# Side-chain swaps in a minibinder for a DUF7344 protein

The surface covered by this binder ran along a helical stretch of the target and spilled onto a neighbouring strand and loop, mixing charged side chains with nonpolar ones. The target was a DUF7344 domain-containing protein from Natronolimnobius, possibly just one domain of it, and the binder was a helical miniprotein of 90 residues.

Target sequence: MNRTDTVHILASADRQIVLDELLVRNEELAVETLSEIVAARRHKLSPESVTETMVKQAQIRLVHEHLPTLADAGIINVSWSTQTITLCDGENTTRLLETAAELDNWPPADLQEPSRRKH

Starting binder: MKKTMSEKEIEEFIKELLKSKRFLKKLKIIFEKTSSSPEDFEEYLENFKKKLKKFAKRNKKFYAKFRDKMLKDFLNADEEELYVILEILE

This is the structural model for those sequences.
Amino acid sequence: MNRTDTVHILASADRQIVLDELLVRNEELAVETLSEIVAARRHKLSPESVTETMVKQAQIRLVHEHLPTLADAGIINVSWSTQTITLCDGENTTRLLETAAELDNWPPADLQEPSRRKH
Amino acid sequence: MKKTMSEKEIEEFIKELLKSKRFLKKLKIIFEKTSSSPEDFEEYLENFKKKLKKFAKRNKKFYAKFRDKMLKDFLNADEEELYVILEILE
């Protein structure tokens, strides 16, 4: 996986949130749980403030955009029988995380100044 | 199990999806609500096929592994969900 591919994968705030959650939790995560987390973190809301509409839209983008992208790149495994996601422990994941560490906006939310555009 | 979905298999996936009259009705409703030009539905449908084919080619391992799940998700999407899916295909 080359640098252009890793930059493309990291160009989505939602995909960065997914990667961060899988890394931090270091466990199998349900698609619905990730959808709730992405909705909350993307909108900077507490879990109690996230609407069903926000979760539904996050889940559609997760299933139809982000999971295909991440799975085809070898970054995650998806099980639809259990509707769960795990992070792959492989060289593509290692390469992706090395590239992420070079970005100003990684990890999402905890290491970046809120709301200001720098470039 | 298949590693990737071939171009022919992607075309078969799209053909199977478009056999659903219910799915076509949802597409037509979205077309009528969002179209502001003289483009007719037949042209809209051809563009949808092209966009979906391109998207599936870009994600051909995922589509090979989860063909039936993706087909079911397309077929069962309500109008609001399908609108979001169509935006993803852009």

All structures and effects on binding described here were computed, and none was measured. Each variant was built from and compared with the best design so far, called the reference, which at first was the starting binder.

## F62V

The binder's F62, in helix 4, packed against target residues L67, P68, A71 and W80, while its backbone hydrogen-bonded to the target's D72. With F62V adopted, the target was predicted to be held far more weakly.

The variant had no reliable bound pose. Valine is short and branches close to the backbone, so it probably could not cover the nonpolar patch that the ring had spanned.

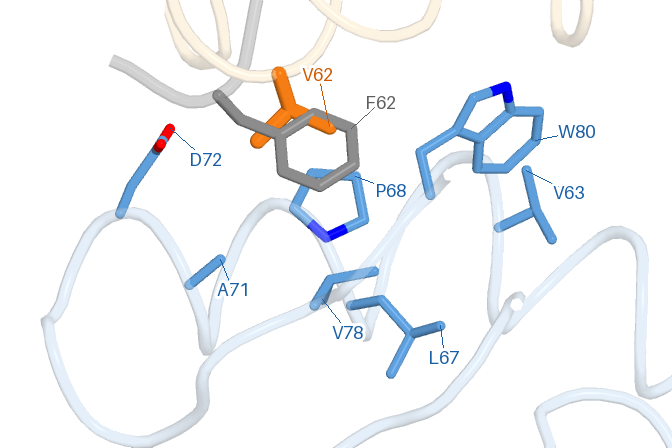
The F62V swap near target residues L67, P68, A71, D72 and W80, with the old side chain in gray, the new one in orange and the target's residues in blue. Dashes in these pictures mark polar contacts in a single prediction; only those that persist from model to model count as bonds in the text.

## F66Y

One turn along helix 4, the binder's F66 rested on the target's V78 and W80. For the F66Y variant, predicted binding deteriorated.

Tyrosine kept that packing and added a hydrogen bond to the backbone of V78, so the contacts did not explain the loss. One possibility is that the new bond failed to repay the cost of taking the hydroxyl out of water.

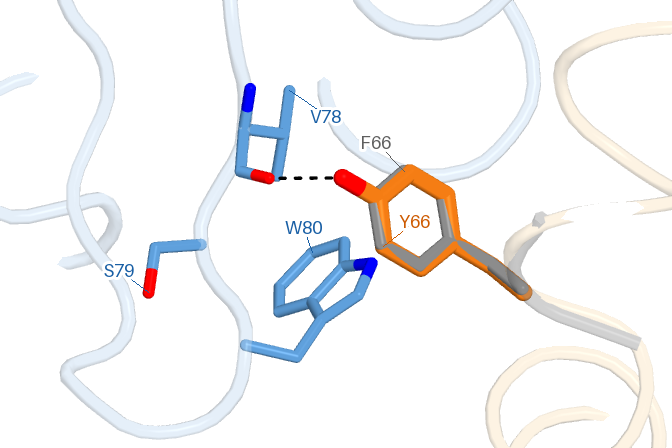
F66Y beside target residues V78, S79 and W80.

## F66K/K69M/I88S

The binder's F66 and K69 both touched the target's W80, with F66 also reaching V78. In binder helix 5, I88 lay against the target's I60, R61, H64 and E65. Together, F66K/K69M/I88S impaired computed binding severely.

No dependable pose emerged. Trading nonpolar side chains for polar ones in separate parts of the interface may have removed too much packing, but no single swap could be blamed.

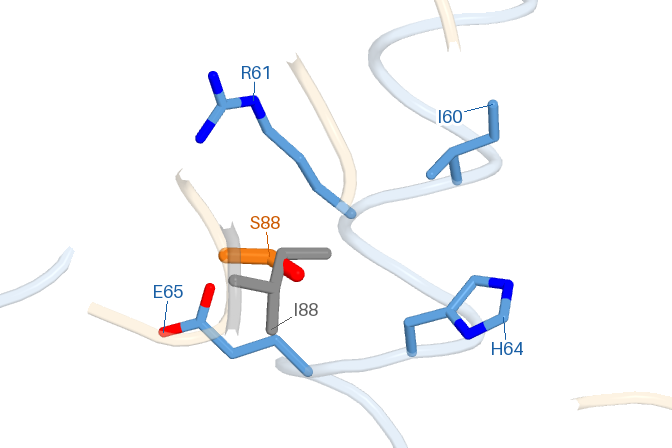
I88S with target residues I60, R61, H64 and E65.

## F62W/I85F/E87D

This variant changed the binder's F62, on the patch around the target's P68, along with I85, which touched the target's H64, and E87, which formed a salt bridge with the target's R61. With F62W/I85F/E87D, the modelled hold on the target was weaker.

W62 kept the old contacts and reached V78, F85 added I60, and D87 retained the salt bridge. Around H64, however, the binder's F74 and I88 lost contact while its D73 gained packing and a hydrogen bond. The bulkier rings may have shifted the fit.

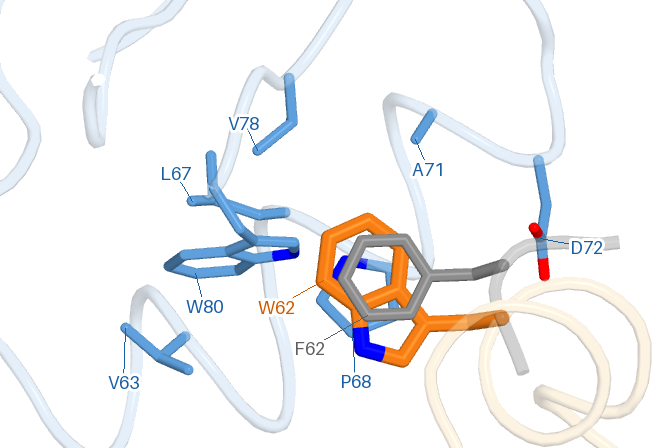
F62W among target residues L67, P68, A71, V78 and W80.

## M70I

The binder's M70 packed on the target's H64 from helix 4. For M70I, binding was expected to decline.

Isoleucine only grazed the histidine, although the binder's D73 now packed against it. Methionine's longer, flexible chain probably reached a surface that a branched side chain of similar volume could not.

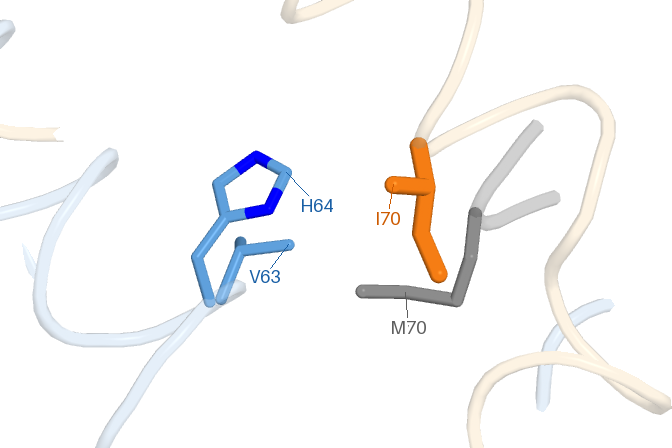
M70I next to target residues V63 and H64.

## N59Y

In the loop before helix 4, the binder's N59 leaned on the target's P68. N59Y made no appreciable difference to predicted binding, and the reference stayed as it was.

Tyrosine spread over the target's P68, T69 and D72 and hydrogen-bonded to T69. The binder's D73 gained a hydrogen bond to the target's H64, but its K60 lost a backbone bond to D72. Gains and losses may have cancelled.

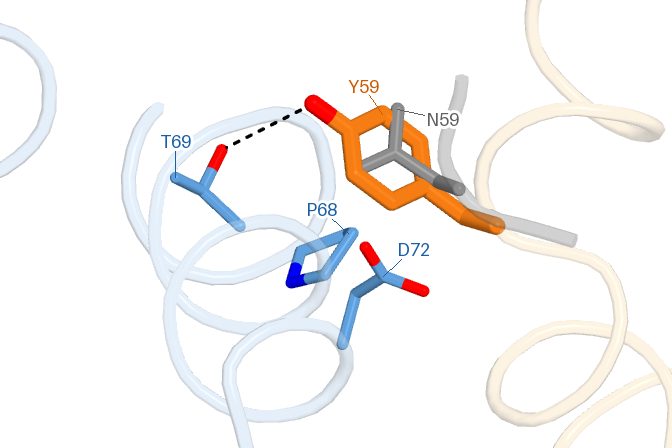
N59Y with target residues P68, T69 and D72.

## F55K

The binder's F55, in helix 3, packed against the target's H64. With F55K in place, the target was predicted to be held more tightly, and this variant became the reference.

Lysine hydrogen-bonded to the backbone of H64 and formed a salt bridge with the target's E65. A long, positively charged side chain likely suited this spot because it could engage oxygen atoms that a phenyl ring had little to offer.

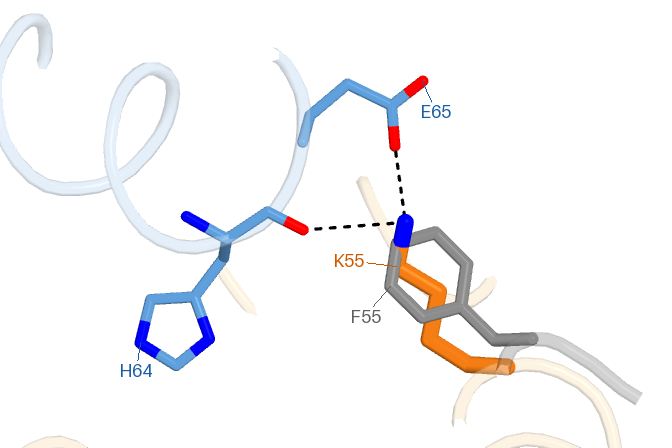
F55K beside target residues H64 and E65.

## K61S/F66Y/E87R

In the new reference, the binder's K61 brushed the target's D72, F66 sat on the target's V78 and W80, and E87 paired with the target's R61. For K61S/F66Y/E87R, computed binding worsened.

Y66 kept its packing, but neither S61 nor R87 made lasting contact, and the bridge from the binder's K55 to E65 disappeared. Placing an arginine near R61 plausibly turned attraction into repulsion, though F66Y had already been unfavorable alone and could have contributed.

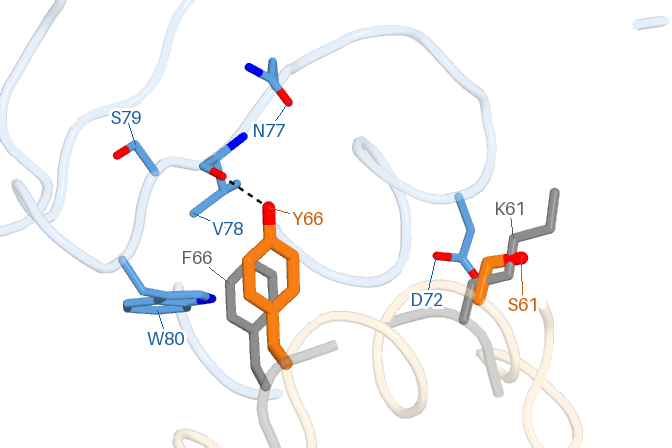
F66Y and K61S near target residues D72, V78 and W80.

## F62R

The binder's F62 now packed on the target's L67, P68 and A71, still with its backbone bond to D72. F62R sharply reduced predicted binding.

The variant could not be placed on the target with confidence. Arginine has ample length, but it would bring a charge onto a nonpolar patch, which suggested that reach alone was not enough.

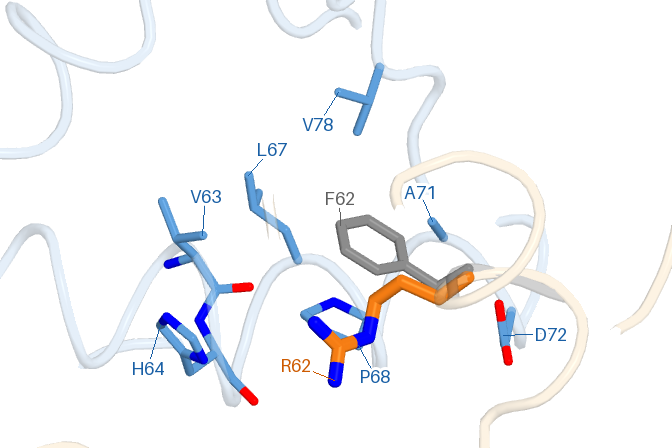
F62R, with the variant laid onto the earlier design's pose, near target residues L67, P68, A71 and D72.

## N59R/F62L/D73E

The binder's N59 touched the target's P68, F62 covered the patch beside it, and D73 made only glancing contact with the target's V63 and H64. With N59R/F62L/D73E, the expected hold on the target was much weaker.

Again there was no trustworthy pose. Earlier results made the loss of the ring at position 62 a suspect, but this variant could not separate the swaps.

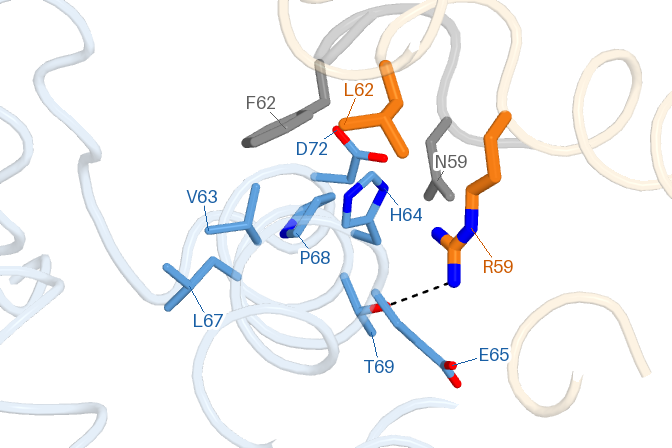
F62L and N59R near target residues L67, P68, T69 and D72.

## D73W

Here the binder's D73, at the fringe of the target's V63 and H64, was changed alone. For the D73W variant, modelled binding fell.

Tryptophan packed on the target's V63 and Q83, and the binder's N59 gained a hydrogen bond to the backbone of the target's P68. These additions did not account for the decline, a reminder that a larger contact surface need not score better.

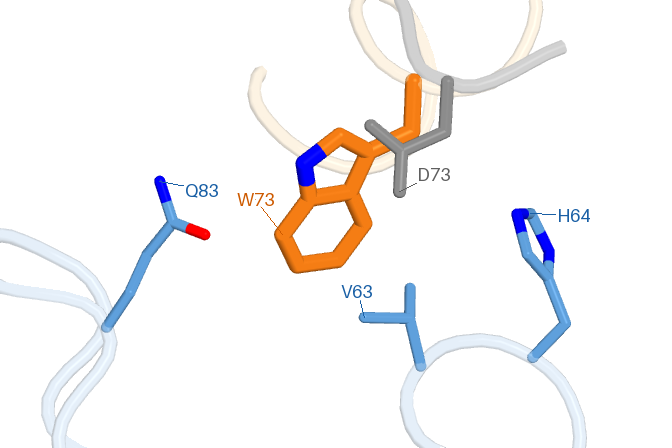
D73W with target residues V63, H64 and Q83.

## F62L

This variant changed only the binder's F62, the ring on the target's L67, P68 and A71. F62L greatly impaired predicted binding.

Leucine still touched L67 and P68 but lost A71 and the backbone bond to D72. The binder's K55 lost its salt bridge, while its K69 picked up the target's Q59 and V63, hinting at a shifted pose. Being nonpolar was apparently insufficient here without phenylalanine's size and flat shape. This swap could also have accounted for the preceding triple variant's decline.

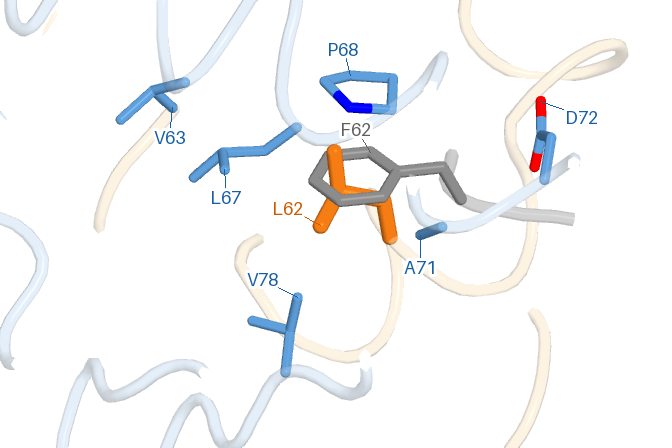
F62L among target residues L67, P68, A71 and D72.

## K26F/K55F/V84E

The binder's K26, in helix 2, had no steady partner on the target. K55 engaged the target's H64 and E65, and V84, in helix 5, packed on the target's Q57, I60 and R61. With K26F/K55F/V84E, the target was predicted to be held far less tightly.

F26 stayed off the interface, and F55 scarcely met H64. E84 kept I60 and formed a salt bridge with R61 but lost Q57. Undoing F55K probably cost something, and a charge beside I60 may have added to it.

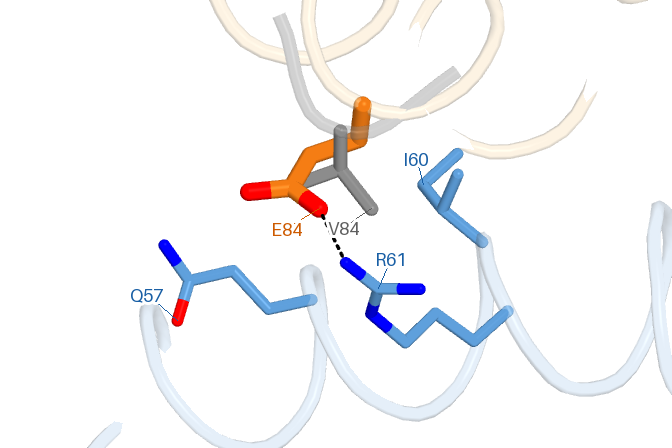
V84E beside target residues Q57, I60 and R61.

## V84Y

The binder's V84, lying against the target's Q57, I60 and R61, was next replaced on its own. For V84Y, computed binding improved, making this the new reference.

Tyrosine kept those partners and added a hydrogen bond to R61. Its ring could cover nonpolar surface while its hydroxyl met a polar group, a likely match for this mixed site. The gain came even though the binder's K55 lost its bond to the H64 backbone and I88 lost touch with E65.

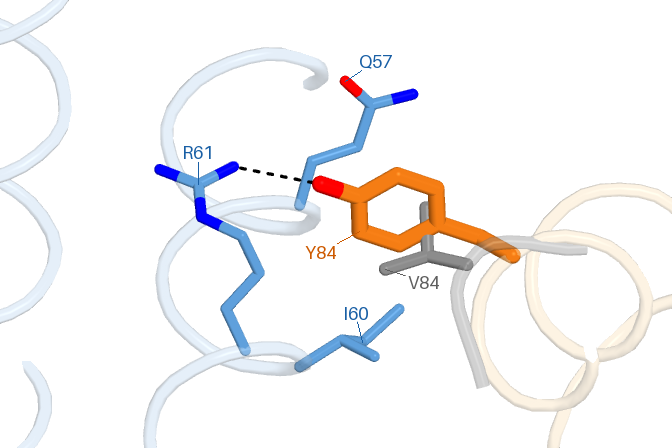
V84Y beside target residues Q57, I60 and R61.

## F66N

The binder's F66 still lay on the target's V78 and W80. F66N left predicted binding about the same and was not carried forward.

Asparagine only skimmed W80, while the contacts from the binder's K55 to the H64 backbone and from I88 to E65 returned. The ring at position 66 therefore seemed dispensable, perhaps because contacts elsewhere compensated.

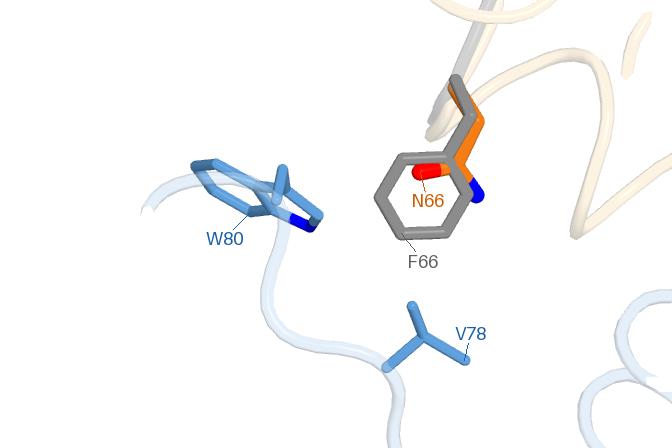
F66N near target residues V78 and W80.

## K60R/K69V/I88V

The binder's K60 bonded through its backbone to the target's D72, K69 packed on the target's W80, and I88 touched the target's I60, R61 and H64. With K60R/K69V/I88V, the modelled hold on the target tightened, and all three swaps entered the reference.

R60 kept the backbone bond, V69 stayed on W80, and V88 retained R61 and H64 while losing I60. No new contact explained the gain. An uncharged valine may have suited the tryptophan better than lysine did, but none of these swaps was tested alone.

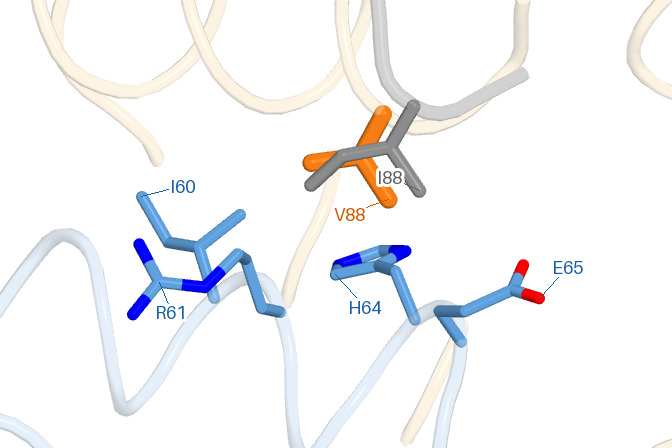
I88V with target residues I60, R61, H64 and E65.

## K19S

The binder's K19, in helix 1, made no lasting contact with the target. For K19S, binding was predicted to persist essentially unchanged, so the lysine stayed.

Serine made no steady contact either, as might be expected for a position away from the interface.

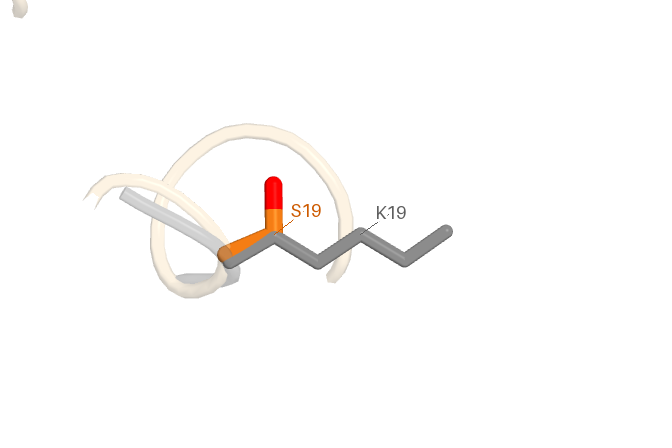
K19S, with no target residue close enough to be drawn.

## F66N

The binder's F66, on the target's V78 and W80, was swapped again, now with valine at binder position 69. F66N made no real difference to computed binding, and F66 was retained.

This time asparagine both packed on W80 and hydrogen-bonded to it. A small polar side chain thus seemed acceptable here in both backgrounds.

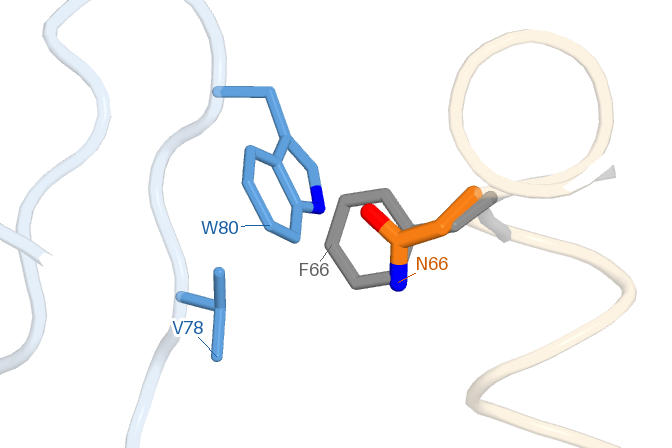
F66N beside target residues V78 and W80.

## N59H/E81I/I85M

The binder's N59 packed on the target's P68 and hydrogen-bonded to the backbone of T69. E81 touched the target's K56 and I60, forming a salt bridge with K56, and I85 lay on the target's I60 and H64. With N59H/E81I/I85M, the target was expected to be held more weakly.

H59 packed on P68 and T69 without the hydrogen bond, I81 kept its packing without the salt bridge, and M85 lost H64. The binder's R60 also lost its bond to D72, and V88 left R61. Any of these losses may have contributed.

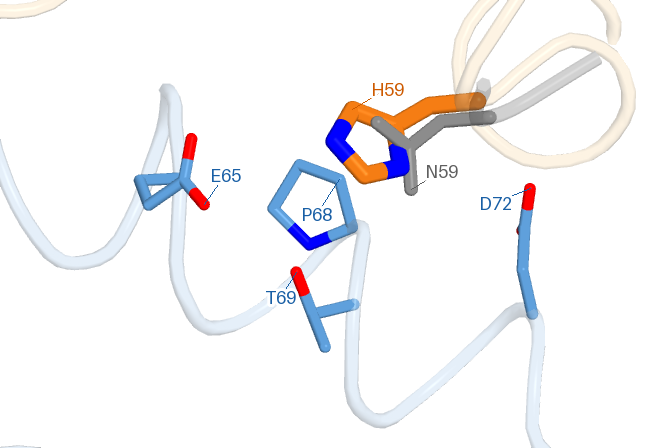
N59H near target residues P68, T69 and D72.

## The resulting design

The best design carried F55K/K60R/K69V/V84Y/I88V. It had a confidently modelled interface and was predicted to bind far better than the starting binder.

Final binder: MKKTMSEKEIEEFIKELLKSKRFLKKLKIIFEKTSSSPEDFEEYLENFKKKLKKKAKRNRKFYAKFRDVMLKDFLNADEEELYYILEVLE

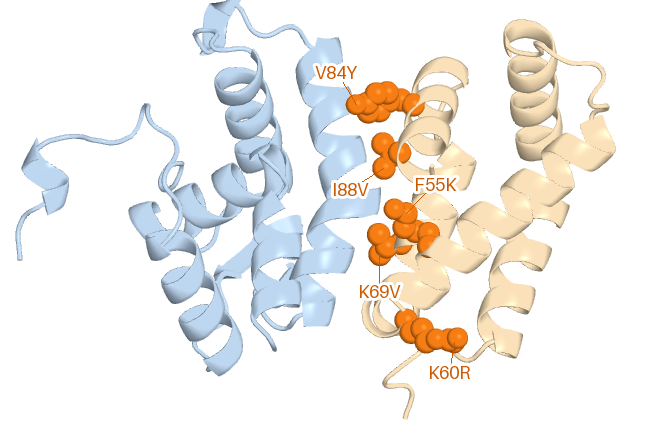
The whole final complex, with the target in pale blue, the binder in pale orange and the side chains that differ from the start as orange spheres.

## What this target wants from a binder

Above all, the predictions favored phenylalanine at binder position 62, on the nonpolar patch around the target's L67 and P68, with the backbone of binder residues 60 to 62 bonding to the target's D72. Valine, leucine and arginine each caused a large predicted loss there. Tryptophan appeared only in a combination that also fared worse.

Around the target's H64, the predictions favored methionine over isoleucine at binder position 70, with the nonpolar F74, I85 and V88 completing the packing. They preferred lysine at 55, within reach of the target's E65, and tyrosine at 84, against the target's Q57, I60 and R61. The acidic binder residues E81 and E87, near the target's K56 and R61, looked worth keeping, although both were changed only in combinations.

Near the target's W80, binder position 66 accepted phenylalanine or asparagine, and valine at 69 belonged to a favorable set of swaps. Tyrosine at 66 and tryptophan at 73 were best avoided: both added contacts, yet both lowered predicted binding.